# Minibinder variants against a bacterial GNAT acetyltransferase

A helix-borne leucine stands out in the site studied here, a greasy side chain on a surface rich in lysine, arginine and aspartate. It belongs to the target, a bacterial acetyltransferase of the GNAT family. Every structure and outcome below reflects a computational prediction of the interface, and none was measured in a laboratory.

Target sequence: MIRKAVLDDIDLIEDTYNEHFKYEIEHEAYTVFKKGVYPTRADAERAINLKTMFVYEENRSIGGSIIIDKVQPTEYADIPWKGNFSKDEVMVIHLLMVRPSMSGKGIATLLIGYAVELAKTYNCKTLRLDTGSQNIPAVSLYKKNGFEIVASAPKKVGDVIAHKNHLYLERVL

Starting binder, 75 residues: SLADKLKTDKDIDAFTDKIFKEAGGNNPEVDKVLSAASDAMSDKEMFDIQAALSGKGKVTKEEFKAVLVEHLKKQ

Folding the sequences together gives this model.
């Protein structure tokens, strides 16, 4: 079941982050995520308060989470997106996370599908996201879900380059 | 919803003052302003206001008030 996250979910959401970080200690890290930096419990709490975090729930456990909103990071203005869509027509995916112990169950695909349906409900024409170029599993996942790479560029947080190599992906609906 | 709560320019001023006091400054990050305002917004209002503030990073009280005024005119 995919639903909007509530504050009571915060411990289970944080557990998914901790399981991911443990997985990356035991296997070669390929995400730009870093324990203590991003994602954190505070990032999840903020997204829940903004009503933009959604979770996959199964048997009173959380298998994954996603942030879906209409806020484009500032560097998106410089990306050669596929269409000239207004801000109202763009939905953005942030922080897609699936608990490693529940991988291979299609949870990420279900969360992306929920983002597509939400975008349609709120009259969006496109979905946008960015991910680290070294995150081959995420890139493969998004391509299988109808996203295309539109650019390779640095990731910025404010005016500061946070990561040198990001891929920017878009699915026109 | 904002439309139910904000009927006059005085209402908008009072609301904006409250939100910026809670968000912690004259030019806070957009997500702090939206978080402070979220309980007053419907889901549709939240997405509409998010879109209006997309790409800004930070927002002043004056800018947020202008977004609210423009949003409420469309109701």
């Amino acid at each position: 079941m995919i639903r909007k996250a509530v504050l009571d979910d915060i411990d289970l959401i944080e557990d998914t982050y901790n399981e991911h970080f443990k997985y990356e200690i035991e296997h070669e890290a390929y995400t730009v995520f870093k324990k203590g930096v991003y994602p954190t419990r505070a990032d999840a709490e903020r997204a829940i308060n903004l009503k933009t975090m959604f979770v996959y729930e199964e048997n009173r456990s959380i298998g994954g989470s996603i942030i879906i909103d209409k806020v484009q990071p500032t560097e998106y203005a410089d990306i050669p997106w596929k269409g000239n869509f207004s801000k109202d027509e763009v939905m953005v995916i942030h922080l897609l996370m699936v608990r490693p112990s529940m991988s291979g169950k299609g949870i990420a695909t279900l969360l992306i599908g929920y983002a597509v349906e939400l975008a349609k409900t709120y009259n969006c024409k496109t979905l946008r996201l960015d991910t680290g170029s070294q995150n081959i599993p995420a890139v493969s996942l998004y391509k299988k879900n109808g996203f295309e790479i539109v650019a390779s560029a640095p990731k910025k947080v404010g005016d500061v380059i946070a990561h040198k190599n990001h891929l920017y992906l878009e699915r026109v609906l | 919803s904002l439309a139910d709560k904000l009927k006059t320019d005085k209402d908008i001023d009072a609301f904006t003052d409250k939100i910026f006091k809670e968000a912690g400054g004259n030019n806070p990050e957009v997500d702090k302003v939206l978080s402070a305002a979220s309980d007053a917004m419907s889901d549709k209002e939240m997405f509409d206001i998010q879109a209006a503030l997309s790409g800004k990073g930070k927002v002043t009280k004056e800018e947020f008030k202008a977004v609210l005024v423009e949003h409420l005119k469309k109701q």

The starting design faced the target with its second and third helices and adjoining loops. Each trial changed the binder and was compared with the current lead, initially the starting design. Target residues are identified as such, and all others belong to the binder.

## The third helix and its approach

Trial 1 combined p.Lys44Ala and p.Phe47Leu. Lys44 had grazed target Tyr122, while Phe47 had rested against target Asp69, Lys70, Met91 and Tyr122. Engineered into the starting design, the pair was predicted to loosen binding and was dropped. Ala44 settled against target Tyr122, but the smaller Leu47 no longer reached target Met91. Gln50 and Ser54 also lost their hydrogen bonds to the backbone of target Lys70, and Asp48 came near the like charge of target Asp88. Any of these shifts may have contributed.

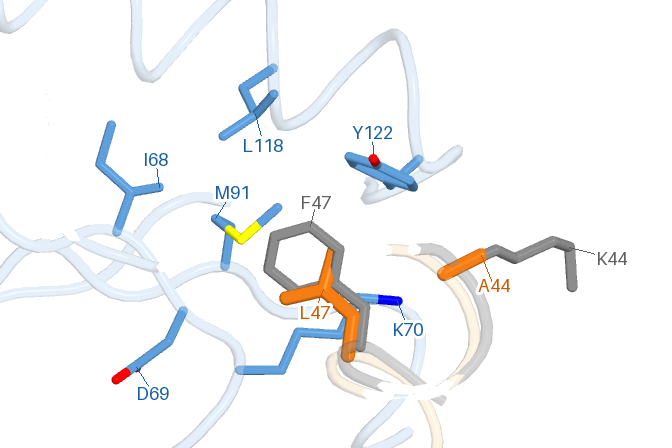
Changes p.Phe47Leu and p.Lys44Ala near target Asp69, Lys70, Met91 and Tyr122, with old side chains gray, new ones orange and target residues blue. Dashes in these pictures mark polar contacts in a single prediction; a bond that most other predictions lack is treated as absent in the text.

Trial 2 made p.Lys44Ala and p.Phe47Leu together with p.Met46Phe, replacing a methionine that had lain against target Leu50. This variant gained predicted affinity and became the current lead. Phe46 contacted target Leu50 and Thr52, and Asp39 paired with target Lys51, although Asp31 lost its salt bridge to target Arg46. Because only position 46 differed from trial 1, the improvement could be traced to phenylalanine in this background. Its broad, rigid ring probably covered the leucine better than flexible methionine had.

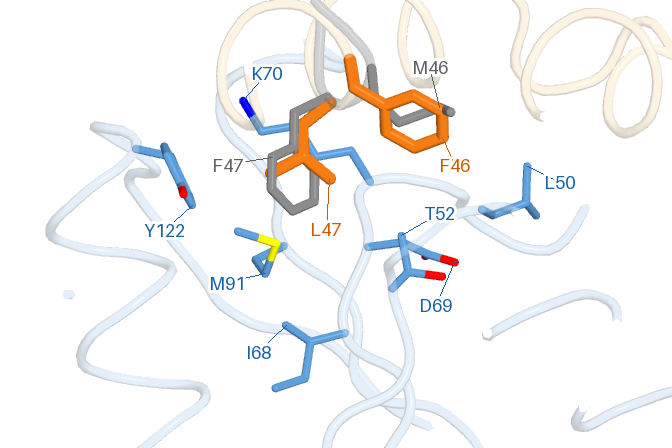
Changes p.Phe47Leu and p.Met46Phe beside target Leu50, Thr52, Asp69, Lys70 and Tyr122.

Trial 3 introduced p.Ser38Ala and p.Asp39Thr in the second helix. Ser38 had leaned on target Lys51, and Asp39 had formed a salt bridge with it. The prediction was for a probably better binder, and both changes were carried forward. Ala38 met target Leu50 and made a backbone hydrogen bond to target Lys51, which Thr39 only brushed. Asp31 regained its bridge to target Arg46, and Lys74 paired with target Asp88. A small nonpolar group beside the leucine may have seated the helix better, but the changes were not tested separately.

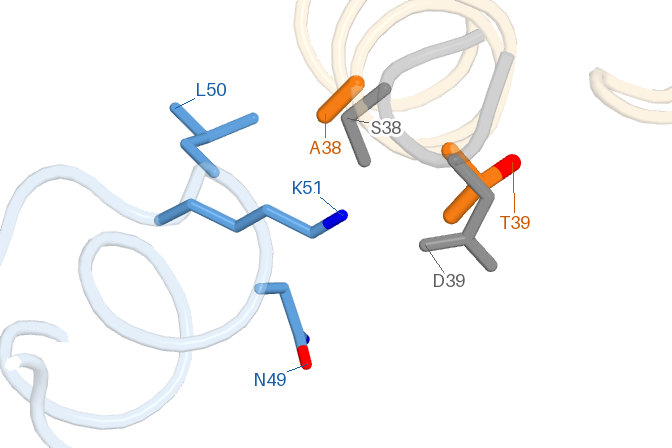
Changes p.Ser38Ala and p.Asp39Thr next to target Asn49, Leu50 and Lys51.

## Charged contacts and their neighbors

Trial 4 paired p.Asp31Lys with p.Asp48Glu. Asp31 had bridged to target Arg46, and Asp48 to target Lys70 while also lying against target Asp88. Where these changes were made, predicted affinity fell sharply. No reliable binding arrangement emerged, so new contacts could not be assigned. Lysine would have turned attraction to the arginine into repulsion, a plausible cause, though the longer acid at position 48 could also have interfered.

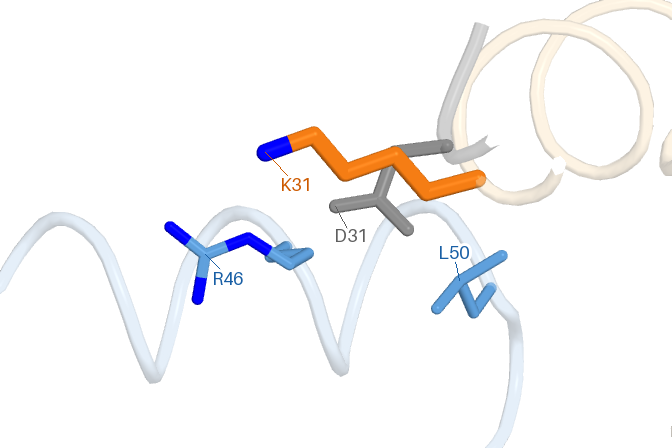
Change p.Asp31Lys with target Arg46 and Leu50.

Trial 5 comprised p.Asp31Ser, p.Asp43Asn and p.Lys74Arg. The original residues had formed salt bridges with target Arg46, Lys4 and Asp88, respectively. For this variant, computed binding was much lower, and the binder could not be placed with confidence. Arginine preserved the charge at position 74, whereas serine and asparagine were neutral, which made the loss of the acids the likelier explanation.

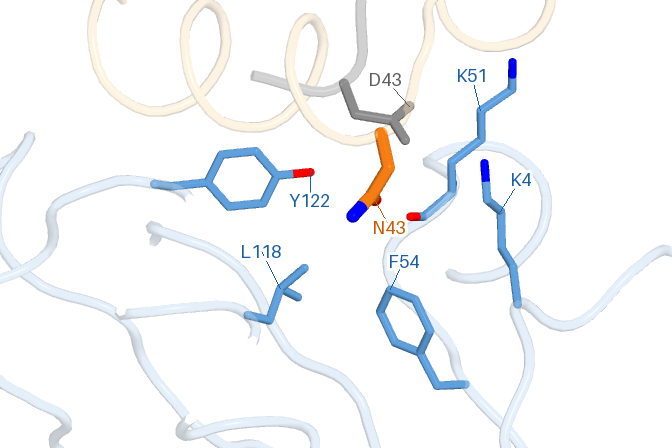
Change p.Asp43Asn near target Lys4, Lys51 and Tyr122.

Trial 6 tested p.Ala38Glu and p.Ala44Val. Ala38 had contacted target Leu50 and Lys51, and Ala44 had sat against target Tyr122. Built into the current lead, the pair was predicted to loosen binding greatly, leaving the complex without a trustworthy structure. Both changes added bulk where a methyl group already reached the target, so crowding was a reasonable inference. Glutamate also brought a charge close to the leucine, and valine is less suited to helices than alanine.

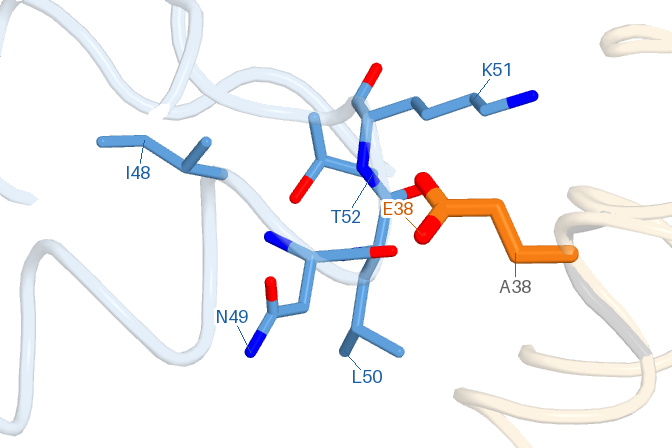
Change p.Ala38Glu, laid onto the earlier design's pose, beside target Asn49, Leu50 and Lys51.

Trial 7 brought together p.Asp43Phe, p.Gln50Phe and p.Ala51Glu. Asp43 had paired with target Lys4, Gln50 had touched target Asp69 and Val71, and Ala51 had touched target Lys70. The variant lost much of its predicted affinity, and its position on the target was uncertain. Removing the acid that faced the lysine may have been costly, as may enlarging side chains along the contact face of the third helix.

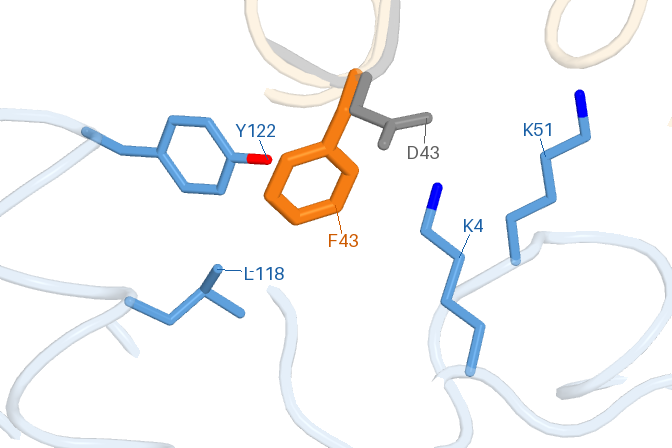
Change p.Asp43Phe, laid onto the earlier design's pose, near target Lys4, Lys51 and Tyr122.

## The surface around target Leu50 and the periphery

Trial 8 combined p.Phe46Leu and p.Ala52Tyr. Phe46 had covered target Leu50, whereas Ala52 had made no consistent contact. The predicted effect was probably neutral, and the current lead was retained. Leu46 only skimmed target Leu50, and Ala38 lost contact with it, while Tyr52 lay against target Lys87 and Asp88 and hydrogen-bonded to the latter. A gain at the edge may have offset poorer coverage of the leucine.

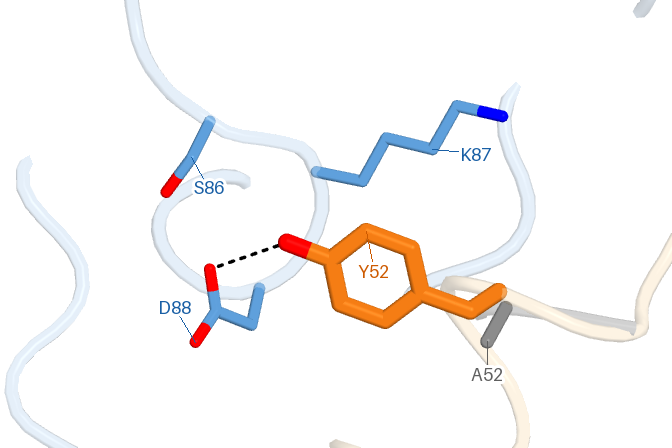
Change p.Ala52Tyr alongside target Ser86, Lys87 and Asp88.

Trial 9 introduced p.Leu34Val, p.Phe46Met and p.Ala51Pro. Leu34 had touched target Leu50 lightly and Phe46 more fully, and Ala51 had rested on target Lys70. With these changes, modelled affinity dropped steeply. Val34 reached target Leu50, but Met46 made only slight contact there. Pro51 met target Lys70 and Val71, while Asp48 lost its bridge to target Lys70. Proline lacks the amide hydrogen used in helical bonding and may have strained the third helix, compounding the loss of the aromatic ring.

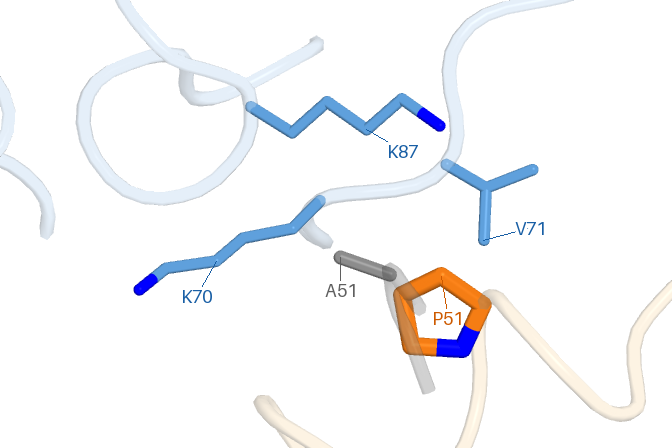
Change p.Ala51Pro near target Lys70, Val71 and Lys87.

Trial 10 made p.Val30Ser and p.Ser35Tyr. Val30 had no persistent target contact, and Ser35 had just reached target Asn49 and Leu50. For this pair, predicted binding was higher, and the variant became the current lead. Tyr35 spread across target Arg46, Asn49 and Leu50, while Ser30 remained clear of the target. A tyrosine ring can lie against both a leucine and the long arm of an arginine, making it the likelier contributor, although it was not tested alone.

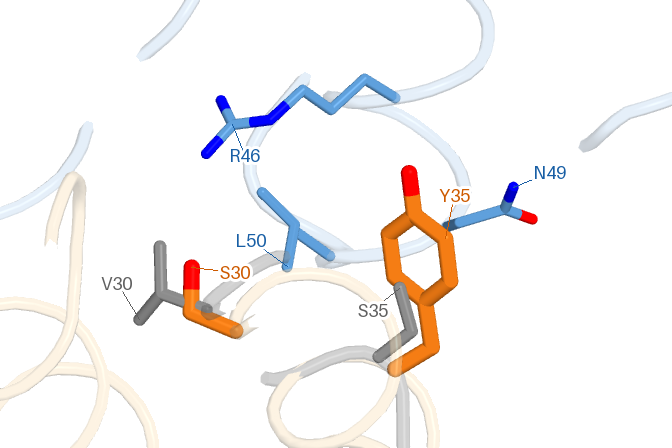
Changes p.Ser35Tyr and p.Val30Ser with target Arg46, Asn49 and Leu50.

Trial 11 tested p.Asn26Glu in a loop and p.His71Trp in the fourth helix. Neither original residue had consistently touched the target. Engineered into the current lead, the changes were predicted to tighten binding, and both were kept. The new residues also stayed off the target, and Asp48 and Lys74 lost their direct contacts with target Asp88. The contacts did not explain the gain, and an effect on the binder's own fold or overall charge remained conjecture.

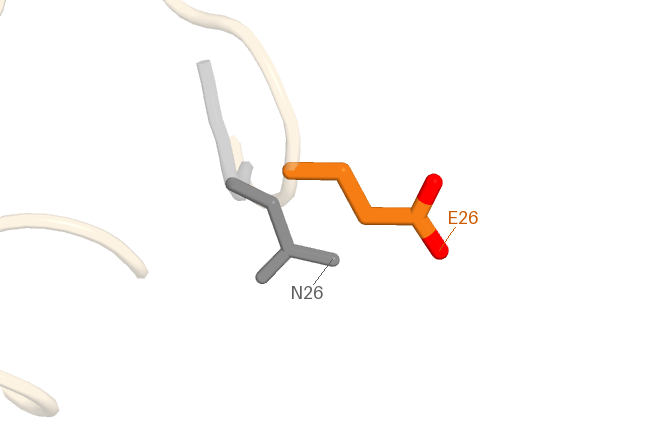
Change p.Asn26Glu, with no target residue close enough to be drawn.

Trial 12 paired p.Ala38Ile with p.Ala44Val, replacing alanines that had sat against target Leu50 and Tyr122, respectively. This variant suffered a large loss of predicted affinity. Ile38 contacted target Leu50 and Lys51 and Val44 still met target Tyr122, but Tyr35 came away from target Arg46. The branched side chains may have wedged the surfaces out of their earlier fit. Since trial 6 also contained Val44, neither trial showed whether position 38 alone could accept more bulk.

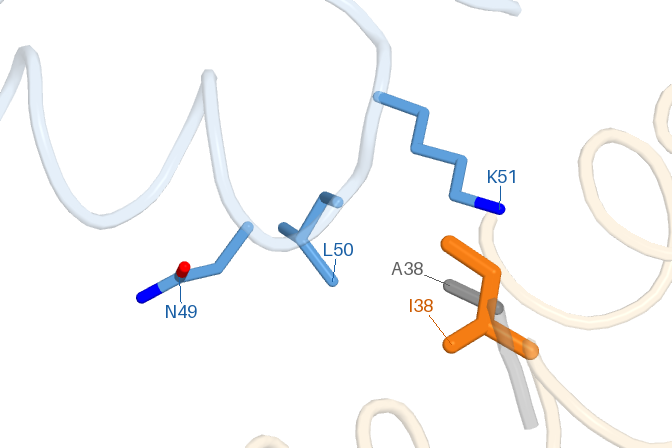
Change p.Ala38Ile beside target Asn49, Leu50 and Lys51.

## Polar positions and the face of the third helix

Trial 13 combined p.Asp31Arg and p.Asp43Asn. The aspartates had paired with target Arg46 and Lys4, respectively. The prediction was for a probably much worse binder, with no dependable docked arrangement. Arg31 would have faced another arginine, and Asn43 kept the shape of aspartate without its charge. As in trial 5, the result suggested that this basic surface favored acidic partners.

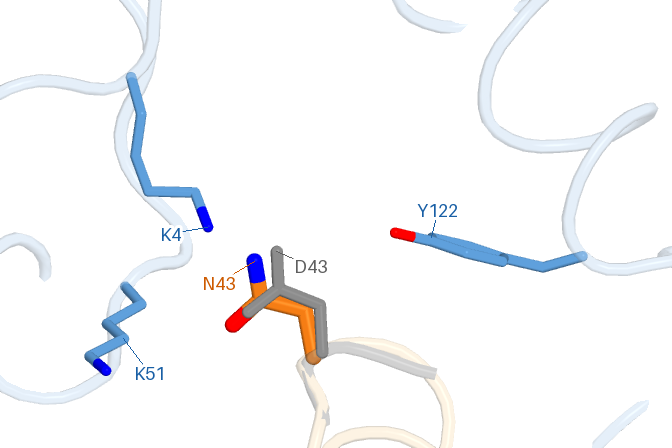
Change p.Asp43Asn, laid onto the earlier design's pose, with target Lys4, Lys51 and Tyr122.

Trial 14 introduced p.Glu22Lys and p.Gln50Ala. Glu22, in the first helix, had no regular target contact, and Gln50 had lain against target Val71. Where both were replaced, expected affinity fell markedly. Ala50 scarcely reached target Val71 and Lys22 remained outside the interface, while Tyr35 lost target Arg46 and Ala38 lost target Leu50. Shortening the glutamine probably removed useful packing, though the distant charge reversal could not be excluded.

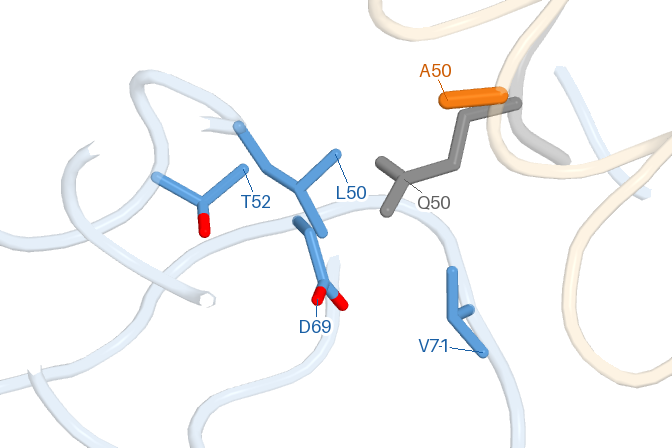
Change p.Gln50Ala near target Leu50, Thr52, Asp69 and Val71.

Trial 15 made p.Asp31Thr and p.Asp43Glu, again at the partners of target Arg46 and Lys4. For this variant, predicted binding was far lower. Thr31 made no lasting target contact. Glu43 preserved the bridge to target Lys4 and added packing and a hydrogen bond with target Tyr122. Because position 43 appeared well accommodated, this trial pointed most directly to the value of Asp31, without isolating it.

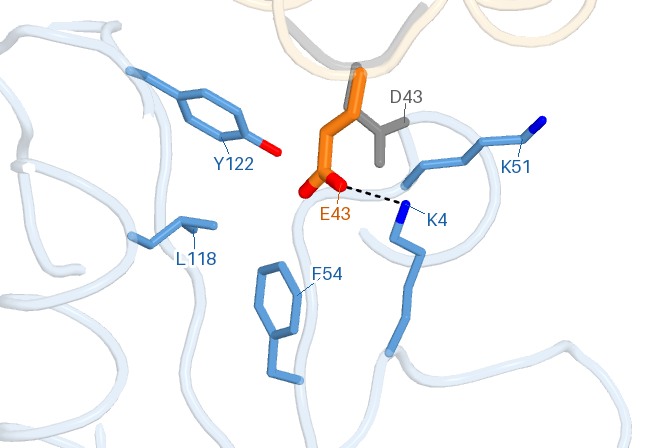
Change p.Asp43Glu beside target Lys4, Lys51 and Tyr122.

Trial 16 comprised p.Asp31Trp, p.Leu47Tyr and p.Ala51Tyr. Asp31 had bridged to target Arg46, Leu47 had contacted target Asp69, Lys70 and Tyr122, and Ala51 had touched target Lys70. Placed in the current lead, the changes were predicted to loosen binding severely, and no credible complex was obtained. The lost salt bridge and crowding around target Lys70 were both plausible causes. Ring size at position 47 was a less obvious one, as the starting design had accommodated phenylalanine there.

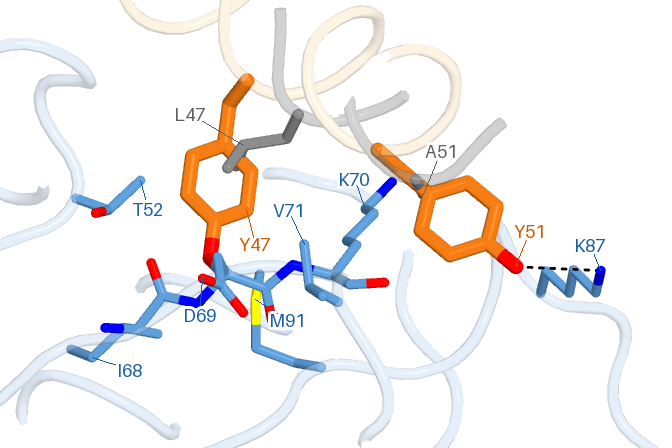
Changes p.Leu47Tyr and p.Ala51Tyr near target Asp69, Lys70, Val71 and Met91.

Trial 17 tested p.Phe46Tyr and p.Leu47Val. Phe46 had covered target Leu50, and Leu47 had spanned target Asp69, Lys70 and Tyr122. The variant lost predicted affinity by a wide margin. Tyr46 contacted target Leu50 and Lys51 and hydrogen-bonded to the leucine's backbone, but Val47 fell short of target Asp69. Tyr35, Ala38 and Gln50 also lost contacts with target Arg46, Leu50 and Val71, respectively. The added hydroxyl or the shorter valine may have shifted the binder at a cost that the new bond could not repay.

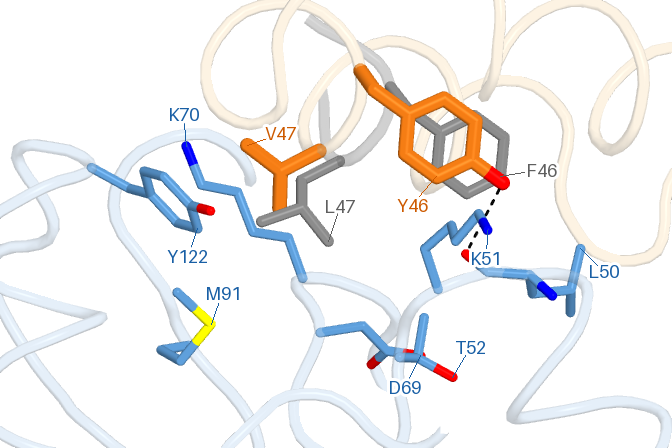
Changes p.Leu47Val and p.Phe46Tyr with target Leu50, Lys51, Asp69, Lys70 and Tyr122.

Trial 18 paired p.Asp43Gln with p.Asp48Arg. Asp43 had bridged to target Lys4, and Asp48 to target Lys70 despite the nearby negative charge of target Asp88. The prediction again indicated a probably much worse binder. Gln43 touched target Lys51 and Tyr122 and hydrogen-bonded to that lysine's backbone, while Arg48 formed a salt bridge with target Asp88. Both original lysine pairings were gone, however, and apparently had been worth more than their replacements.

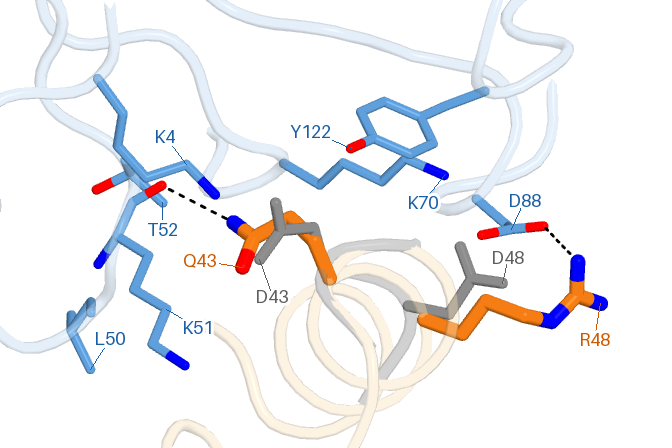
Changes p.Asp43Gln and p.Asp48Arg near target Lys4, Lys51, Lys70, Asp88 and Tyr122.

## The complete interface

The best design was that of trial 11, which accumulated the changes from trials 2, 3, 10 and 11. It was predicted to bind far better than the starting design, with a confidently modelled interface.

Final binder: SLADKLKTDKDIDAFTDKIFKEAGGENPESDKVLYAAATAMSDAEFLDIQAALSGKGKVTKEEFKAVLVEWLKKQ

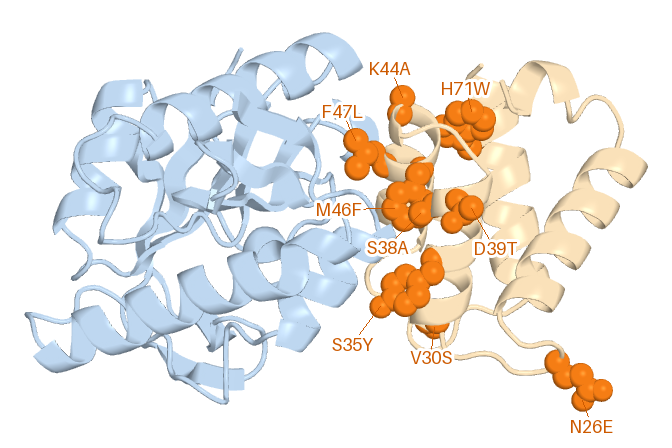
The whole final complex, with the target pale blue, the binder pale orange and side chains that differ from the start shown as orange spheres.

The predictions favored a nonpolar and aromatic cover for target Leu50, supplied by Phe46, Tyr35 and the small Ala38. Phenylalanine at position 46 had the only isolated evidence, although leucine was tolerated there when accompanied by Tyr52. Along the third helix, they favored compact Ala44 against target Tyr122, Leu47 across target Asp69, Lys70 and Tyr122, and Ala51 against target Lys70. Gln50 and the loop residue Ser54 completed the packing on target Val71.

Around this center, the predictions favored acids facing the target's basic residues: Asp31 for target Arg46, Asp43 for target Lys4 and Asp48 for target Lys70. Every variant that replaced one of them fared far worse, though always with other changes present. On similarly combined evidence, the changes to avoid were neutralizing or reversing those charges, enlarging positions 38 and 44 together, shortening Leu47 or Gln50, and placing proline or a larger side chain at position 51. New hydrogen bonds and salt bridges did not reliably improve predicted binding when established contacts were lost in exchange.